# Design review of a minibinder against a thioredoxin domain-containing protein

The target was a thioredoxin domain-containing protein from Pseudomonadota: MTVPSWVGKVEELDATAFNRLARSSNVPILLYIGAPWCPPCTTMGPAVEKAAEDFGGHVRVVKVNAATDSQLLNSLKVAAVPMIVLYGEYGRELGRYLGNLSAREISRWVRTKFSQEQQEAYALVS

The starting design was a 90-residue minibinder: SKELKKLKKKVEKQLKKELRKLIKREGKELSLTVGPNRLEPENPKAVYVLLTVRFPSGKPPRTWAFVKSKKVKDIVKTLVKVVKEVVAQQ

Folding the sequences together gives this model.
């Protein structure tokens, strides 16, 4: 059995690829919106990477570069980064958080967006 | 630059004025840095603003806001929205 290539990793996608993924995904998606020279993103990027490792196959983690994807920022009404957005199945937005967080804080925040039943199904109960 | 420093002072003054009640009620402090917007280098009117909202009980969230205008009114409008979002998610 091969592990999907996205498991434990942060994939960088453009807006078109992200929108297609969100509509078709049967696992939750954590979207990280950041930028390469954004000062607060210097701590948020590594934190998102660590959280992706901890999520394994239960949450897919995707990064979008605010510097190249202004259309997606406009459609999501994003005026500031770093931001994480959590999507449930088939593109349903469950919540968003603006500002930098640690990996532990990201994981905790993700858990708060799921019901207890969903947390058990996704193995997110600590 | 001298132009950006003047812009920062005007933005800080107006932002604190518009958020005065929120800052007092929540015990928050704001700090800003304003610079040219590297996300849109071909747009000379665009700026970025690094905004820190400090809470008395915890680690401050930091955000890097983007505004496609050097007008104080437009920058403040965006930053008020950002601060309210940060406060609401606490």
């Amino acid at each position: 059995m091969t592990v999907p290539s996205w498991v434990g990793k942060v994939e960088e996608l453009d807006a078109t690829a992200f929108n297609r993924l969100a509509r078709s995904s049967n696992v939750p998606i954590l979207l990280y919106i950041g930028a390469p020279w954004c000062p607060p993103c210097t701590t948020m990027g590594p934190a998102v990477e660590k959280a992706a490792e901890d999520f394994g196959g239960h949450v897919r983690v995707v990064k979008v570069n605010a510097a190249t994807d202004s259309q997606l920022l406009n459609s999501l009404k994003v005026a500031a980064v770093p931001m994480i957005v959590l999507y449930g199945e088939y593109g349903r937005e469950l919540g968003r958080y603006l500002g930098n967080l640690s990996a532990r804080e990201i994981s905790r925040w993700v858990r708060t967006k799921f019901s207890q039943e969903q947390q058990e199904a996704y193995a997110l109960v600590s | 630059s001298k132009e950006l420093k003047k812009l920062k002072k005007k933005v800080e003054k107006q932002l604190k004025k518009e958020l005065r009640k929120l800052i007092k009620r929540e015990g928050k402090e704001l700090s800003l840095t304003v610079g040219p917007n590297r996300l849109e280098p071909e747009n000379p009117k665009a700026v970025y603003v690094l905004l820190t909202v400090r809470f008395p009980s915890g680690k401050p969230p930091r955000t890097w806001a983007f505004v496609k205008s050097k007008k104080v009114k437009d920058i403040v409008k965006t930053l008020v929205k950002v601060v309210k979002e940060v406060v609401a998610q606490q």

The site on the target was largely nonpolar and built mostly from loops. Trp37, Cys38, Pro39 and Pro40 formed one side, Ala79 to Val81 offered exposed backbone for strand pairing, and Tyr97 to Asn100 formed the other side. The binder's third strand lay across this surface, with its Trp64 and Phe66 making backbone hydrogen bonds to target Val81 and Ala79, respectively. A binder loop carrying Arg38 and Leu39 covered target Trp37, while the binder's second helix rested on target Ala80, Tyr97 and Leu98.

All structures and binding effects described here were computed by a model, and none was measured in an experiment.

Candidate 1. With A65N and V82M together, the modelled interface deteriorated sharply. Binder Ala65, in the third strand, had only grazed target Ala79 and Ala80, and binder Val82, in the second helix, had rested on that same Ala80. The candidate could not be placed reliably, so crowding by the larger side chains was only a possible cause. The starting design remained the current lead.

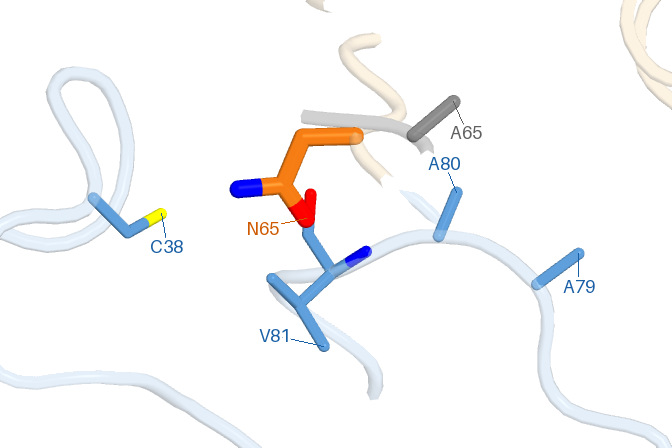
A65N, overlaid on the earlier pose, with the old side chain in gray, the new one in orange and target Cys38, Ala79, Ala80 and Val81 in blue. Each close-up shows one of several predicted models, with close polar atoms joined by dashes; the description keeps to bonds found in a majority of the models.

Candidate 2. W64L, in the third strand, was predicted to strengthen binding and was carried forward. The tryptophan had lain against target Trp37 to Pro40 and Val81. With leucine the binder shifted: Leu64 met target Ala80 and Leu98, and binder Ala65 took over the backbone bond to target Val81. Binder Arg62 left target Pro40 and Asn100 for Tyr97 and Leu101. The smaller side chain may have let the strand settle more comfortably.

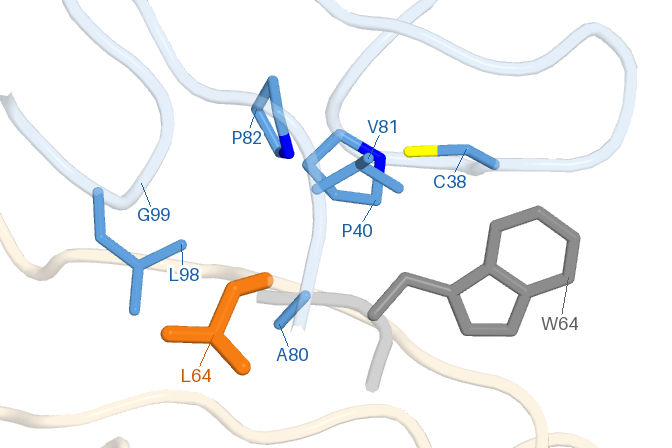
W64L with target Cys38, Pro40, Ala80, Val81 and Leu98.

Candidate 3. E85W and Q89V, both in the second helix, were predicted to weaken binding greatly. Binder Glu85 and Gln89 had both touched target Leu98, and the glutamine had also hydrogen-bonded to its backbone. A valine side chain cannot make that bond, but no dependable pose emerged, and the blame could not be divided between the changes.

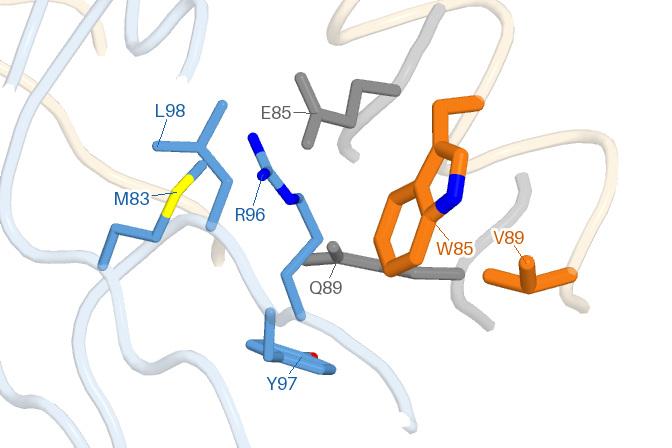
E85W and Q89V, overlaid on the earlier pose, near target Met83, Arg96, Tyr97 and Leu98.

Candidate 4. Pairing L50A in the second strand with F66Y in the third made the modelled interface deteriorate severely. Binder Ala50 lost the leucine's contact with target Pro40, and position 66 exchanged packing against target Ala80 for a backbone bond to Ala79. The binder moved, taking its Arg62 off target Tyr97 and Leu101. Uncovering the proline was a plausible cost, though neither change was tested alone.

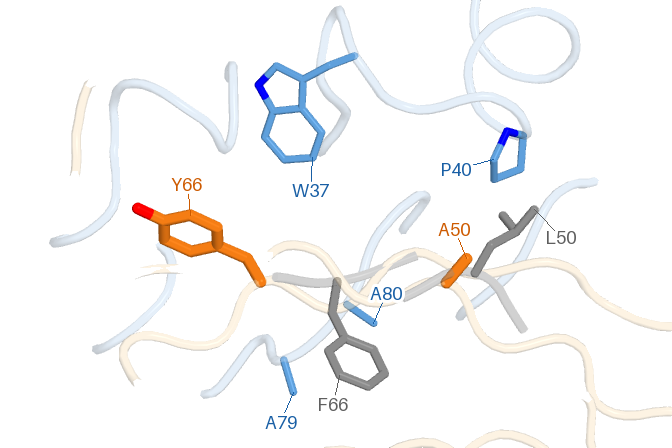
F66Y and L50A with target Trp37, Pro40, Ala79 and Ala80.

Candidate 5. The loop change L39F left predicted binding about the same and was not kept. Leucine had leaned on target Trp37, and phenylalanine did likewise while also reaching Pro36. The extra nonpolar surface apparently added little.

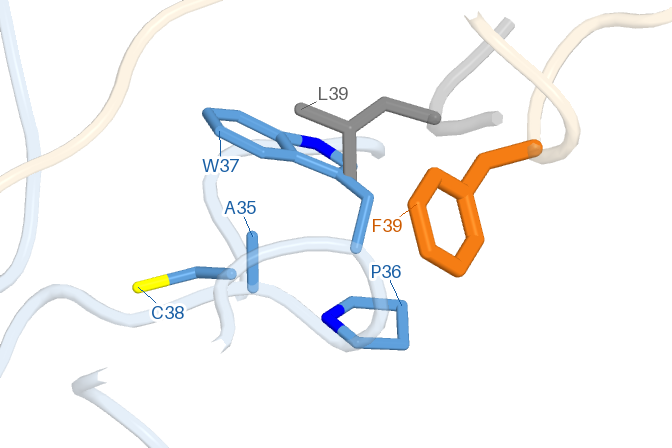
L39F beside target Ala35, Pro36, Trp37 and Cys38.

Candidate 6. L39V and R62Y together were predicted to weaken binding substantially. In the binder's loop, Val39 still touched target Trp37 and added Ala67. In the third strand, Tyr62 kept a hydrogen bond to target Tyr97 but lacked the arginine's salt bridge to Glu105, and binder Thr63 lost its backbone bonding to target Asn100. These polar losses may have outweighed the new packing, although the valine could also have contributed.

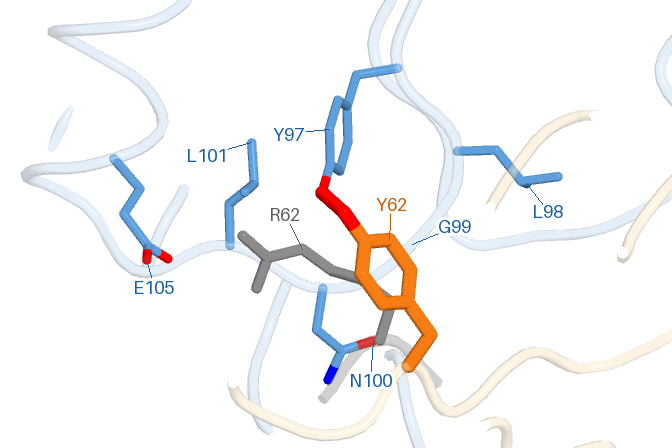
R62Y with target Tyr97 to Leu101 and Glu105.

Candidate 7. After A65Y, in the third strand, the modelled interface was no better or worse. Tyrosine preserved the alanine's backbone bond to target Val81, spread over Trp37 to Pro40 and hydrogen-bonded to the Trp37 backbone. The contacts did not explain why so much added surface brought no gain, and the current lead kept alanine.

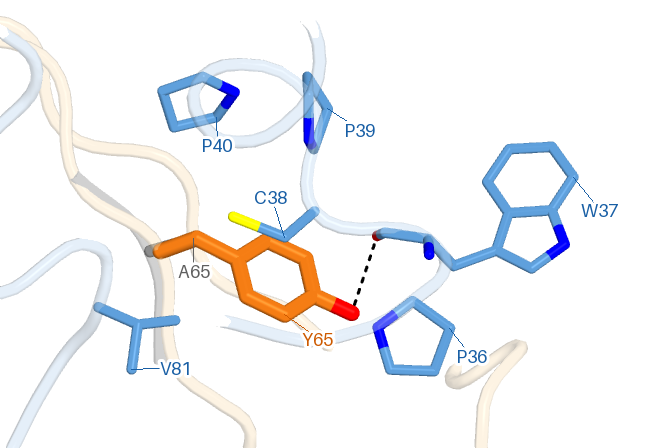
A65Y with target Pro36 to Pro40 and Val81.

Candidate 8. E85Q made no appreciable difference to predicted binding and was set aside. Glutamine lay against target Leu98 as glutamate had, and elsewhere binder Tyr48 came into contact with target Trp37. The negative charge at this helix position seemed dispensable.

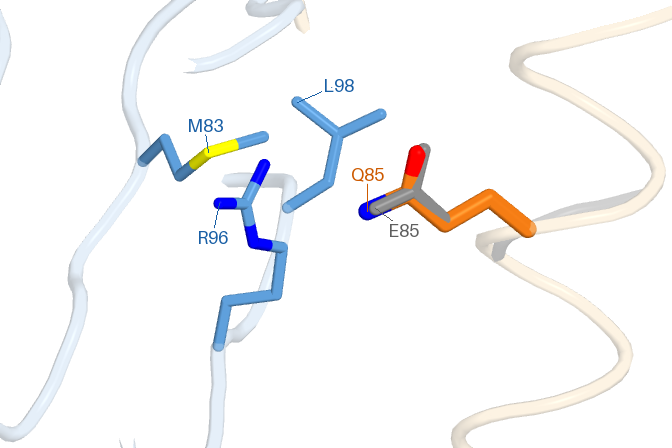
E85Q near target Met83, Arg96 and Leu98.

Candidate 9. With K8G in the first helix and P61I in the third strand, the modelled interface improved, and both changes entered the current lead. Binder position 8 had no lasting target contact before or after, and Ile61, like the proline, only brushed the region around target Asn100. The pose shifted, however. Binder Lys59 gained a hydrogen bond to the target Asn100 backbone and a salt bridge to Glu105, binder Tyr48 met target Trp37, and binder Arg62 left target Tyr97 and Leu101. Removing proline may have freed the backbone near the lysine, but its effect was not separated from that of K8G.

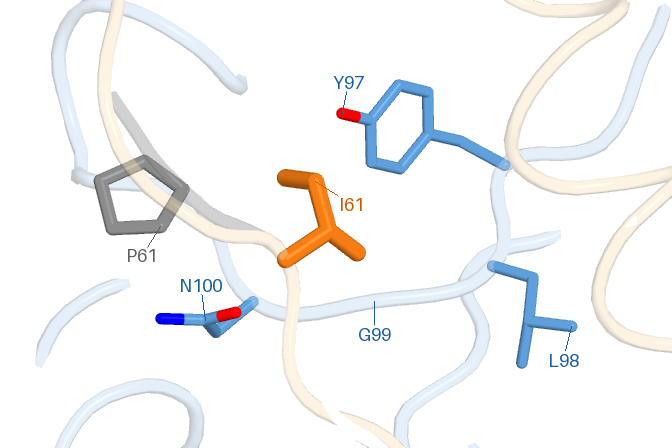
P61I beside target Tyr97, Leu98, Gly99 and Asn100.

Candidate 10. Predicted binding held steady with L39M, which was not adopted. Methionine covered target Trp37 and Ala67 just as leucine had. Together with L39F, this suggested that the loop position accepted several sizeable nonpolar side chains.

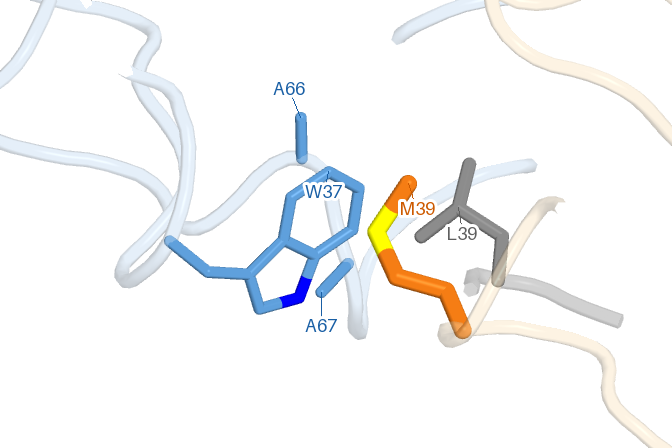
L39M with target Trp37, Ala66 and Ala67.

Candidate 11. A65W caused the modelled interface to deteriorate markedly. In the current lead's pose, the alanine sat at the edge of target Ala79 and Ala80. Tryptophan pressed against both and Val78, while binder Phe66 lost its backbone bond to target Ala79 and binder Leu39 came off target Trp37 and Ala67. The large ring probably wedged the strand away. Tyrosine had been tolerated here in a different pose, where it pointed toward target Trp37.

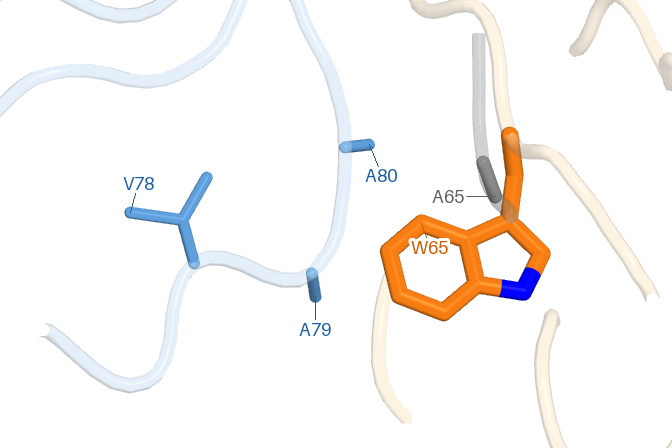
A65W beside target Val78, Ala79 and Ala80.

Candidate 12. Q89M, near the end of the second helix, was predicted to weaken binding. Methionine retained the packing against target Tyr97 and Leu98 but could not reproduce the glutamine's hydrogen bond to the Leu98 backbone. As the change was made alone, that bond was the likeliest explanation.

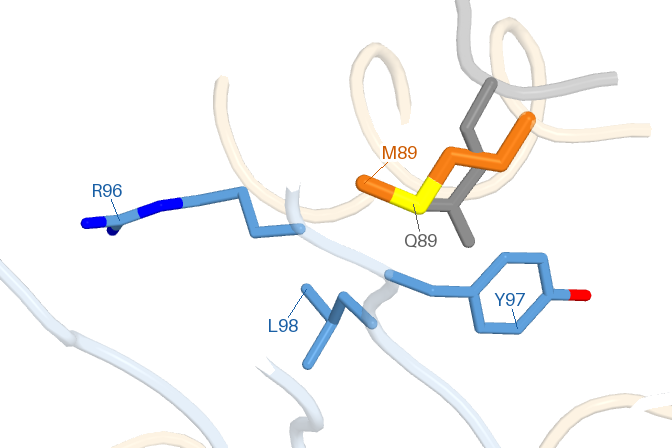
Q89M with target Arg96, Tyr97 and Leu98.

Candidate 13. Y48D, in the second strand, improved the modelled interface and became part of the current lead. Tyrosine had packed against target Trp37, whereas aspartate hydrogen-bonded to it, presumably through the indole NH. Binder Leu50 gained contact with target Pro39 and binder Ile61 with target Gly99. Meanwhile binder Leu39 moved from target Ala67 to Ala66, and binder Phe66 left target Ala80. A short acceptor may have suited the tryptophan's edge while letting neighbouring residues draw closer.

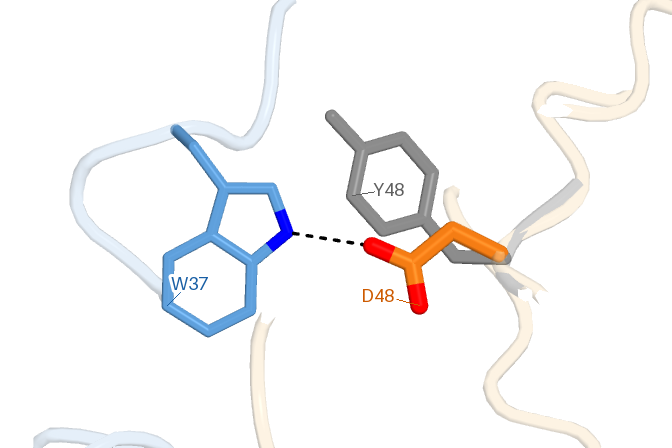
Y48D beside target Trp37.

Candidate 14. E85D was essentially neutral for predicted binding, so glutamate stayed. The shorter aspartate scarcely reached target Leu98, on which glutamate had rested. That contact therefore appeared to contribute little.

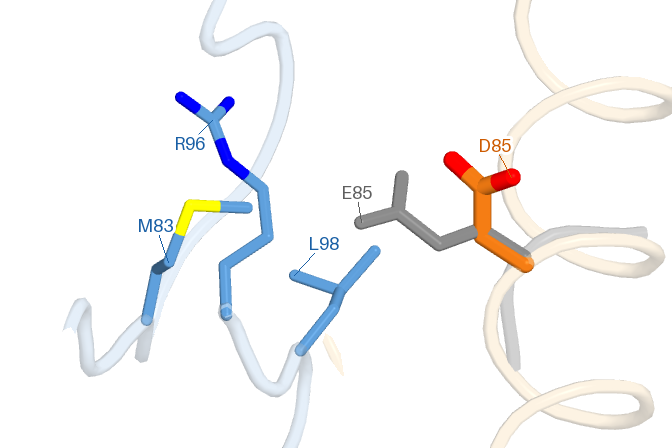
E85D near target Met83, Arg96 and Leu98.

Candidate 15. With R62W the modelled interface stayed level with that of the current lead, which was retained. Tryptophan kept the contact with target Pro40 and the backbone bond to Asn100, and added Pro39. Binder Ile61 and Phe66 lost their respective contacts with target Gly99 and Ala66. The arginine's charge seemed unnecessary in this pose, where binder Lys59 paired with target Glu105.

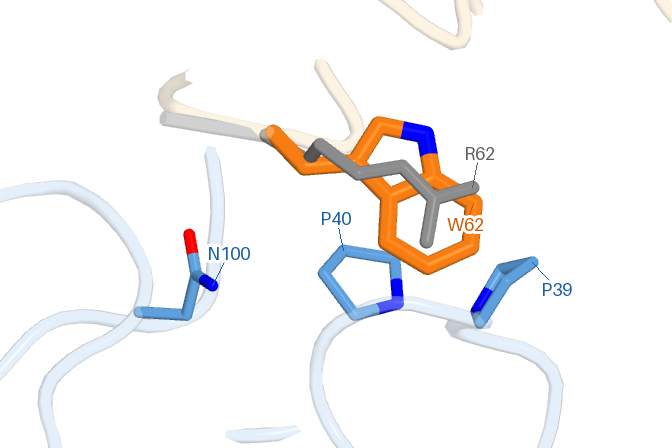
R62W with target Pro39, Pro40 and Asn100.

Candidate 16. Combining K59R and L64M had little effect on predicted binding, and neither was carried forward. In the loop, arginine reproduced the lysine's bonds to target Asn100 and Glu105. In the strand, methionine traded target Trp37 for Pro39 while keeping Cys38 and the backbone bond to Val81. Both changes conserved the local chemistry, which fitted the outcome.

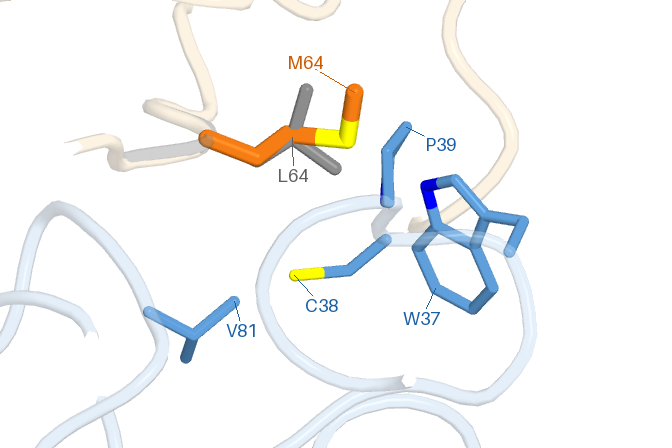
L64M with target Trp37, Cys38, Pro39 and Val81.

Candidate 17. I61Q was predicted neither to strengthen nor to weaken binding, and isoleucine stayed. Isoleucine had packed against target Gly99; glutamine did too, and added hydrogen bonds to Tyr97 and the Asn100 backbone. Binder Arg62 lost its own backbone bond to target Asn100, so the gains and losses may have cancelled.

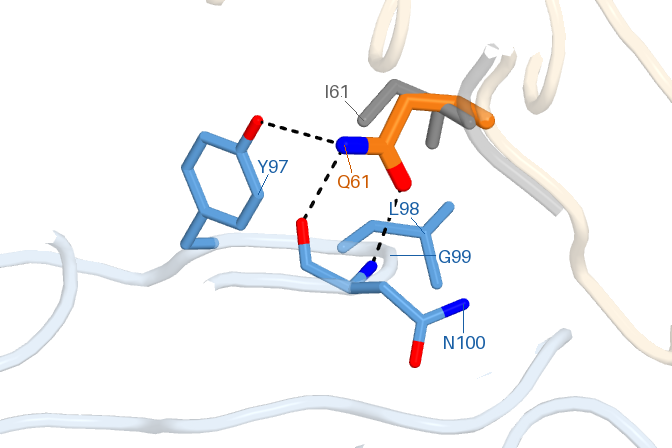
I61Q beside target Tyr97, Leu98, Gly99 and Asn100.

Candidate 18. Under A65M and Q89F, the modelled interface deteriorated greatly. Binder Met65 pressed on target Ala80, which alanine had only skimmed, and binder Phe89 kept target Tyr97 but lost both packing and hydrogen bonding to Leu98. More of the second helix disengaged: its Val82 left target Ala80, and its Glu85 and Val86 left target Leu98. Either change could have displaced the helix, as both positions had already proved sensitive.

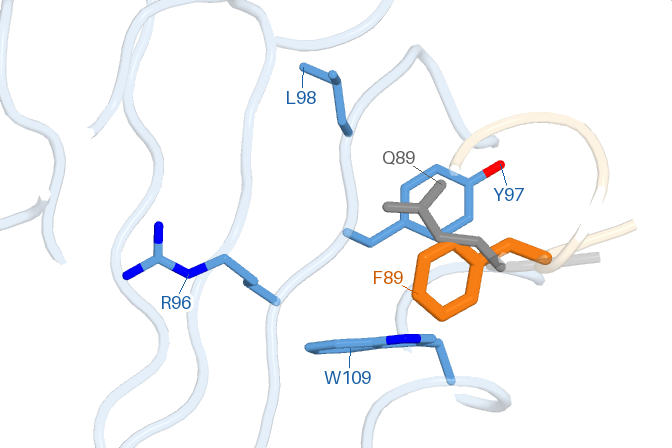
Q89F with target Arg96, Tyr97, Leu98 and Trp109.

Candidate 19. E85F left predicted binding roughly where it was and was not kept. Phenylalanine maintained the glutamate's contact with target Leu98 and extended to Arg96, while binder Ile61 slipped off target Gly99. As with glutamine and aspartate, the identity of this side chain seemed to matter little.

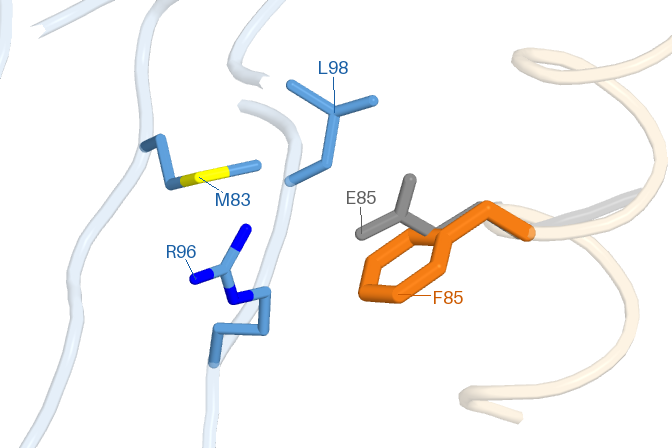
E85F near target Met83, Arg96 and Leu98.

The best design overall was candidate 13, which carried K8G, Y48D, P61I and W64L: SKELKKLGKKVEKQLKKELRKLIKREGKELSLTVGPNRLEPENPKAVDVLLTVRFPSGKPIRTLAFVKSKKVKDIVKTLVKVVKEVVAQQ

Its modelled interface was greatly improved over that of the starting design and was predicted with confidence.

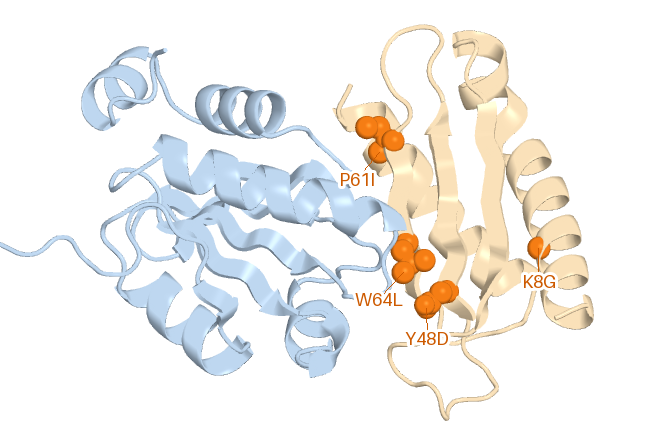
The final complex, with the target in pale blue, the binder in pale orange and the side chains that differ from the start as orange spheres.

The predictions favored a binder whose third strand paired with the target's exposed backbone, joining binder Leu64 to target Val81 and binder Phe66 to target Ala79. A medium-sized nonpolar side chain suited binder position 64 better than tryptophan. Alanine was the safest choice at binder position 65, where larger residues were neutral at best, and tryptophan facing target Ala79 and Ala80 was very costly.

Around target Trp37, the models favored nonpolar cover from binder Phe66 and from leucine, methionine or phenylalanine at binder position 39, together with a short hydrogen-bond acceptor, aspartate, at position 48. Binder Leu50 covered target Pro39 and Pro40. Across the site, the preferred design had a positive residue at binder position 59 to reach target Asn100 and Glu105, isoleucine or glutamine at binder position 61, and binder Val82 and Val86 against target Ala80 and Leu98. Glutamine at binder position 89 tied the helix to the target Leu98 backbone.

The predictions argued against nonpolar replacements for binder Gln89 and against bulk at position 65 in the final pose. The pairs L50A with F66Y and L39V with R62Y also fared badly, though the responsible changes were not isolated. Extra surface at binder positions 39, 62 or 85 brought no predicted gain, so preserving the strand pairing and the well-placed polar bonds appeared to matter more than adding contact.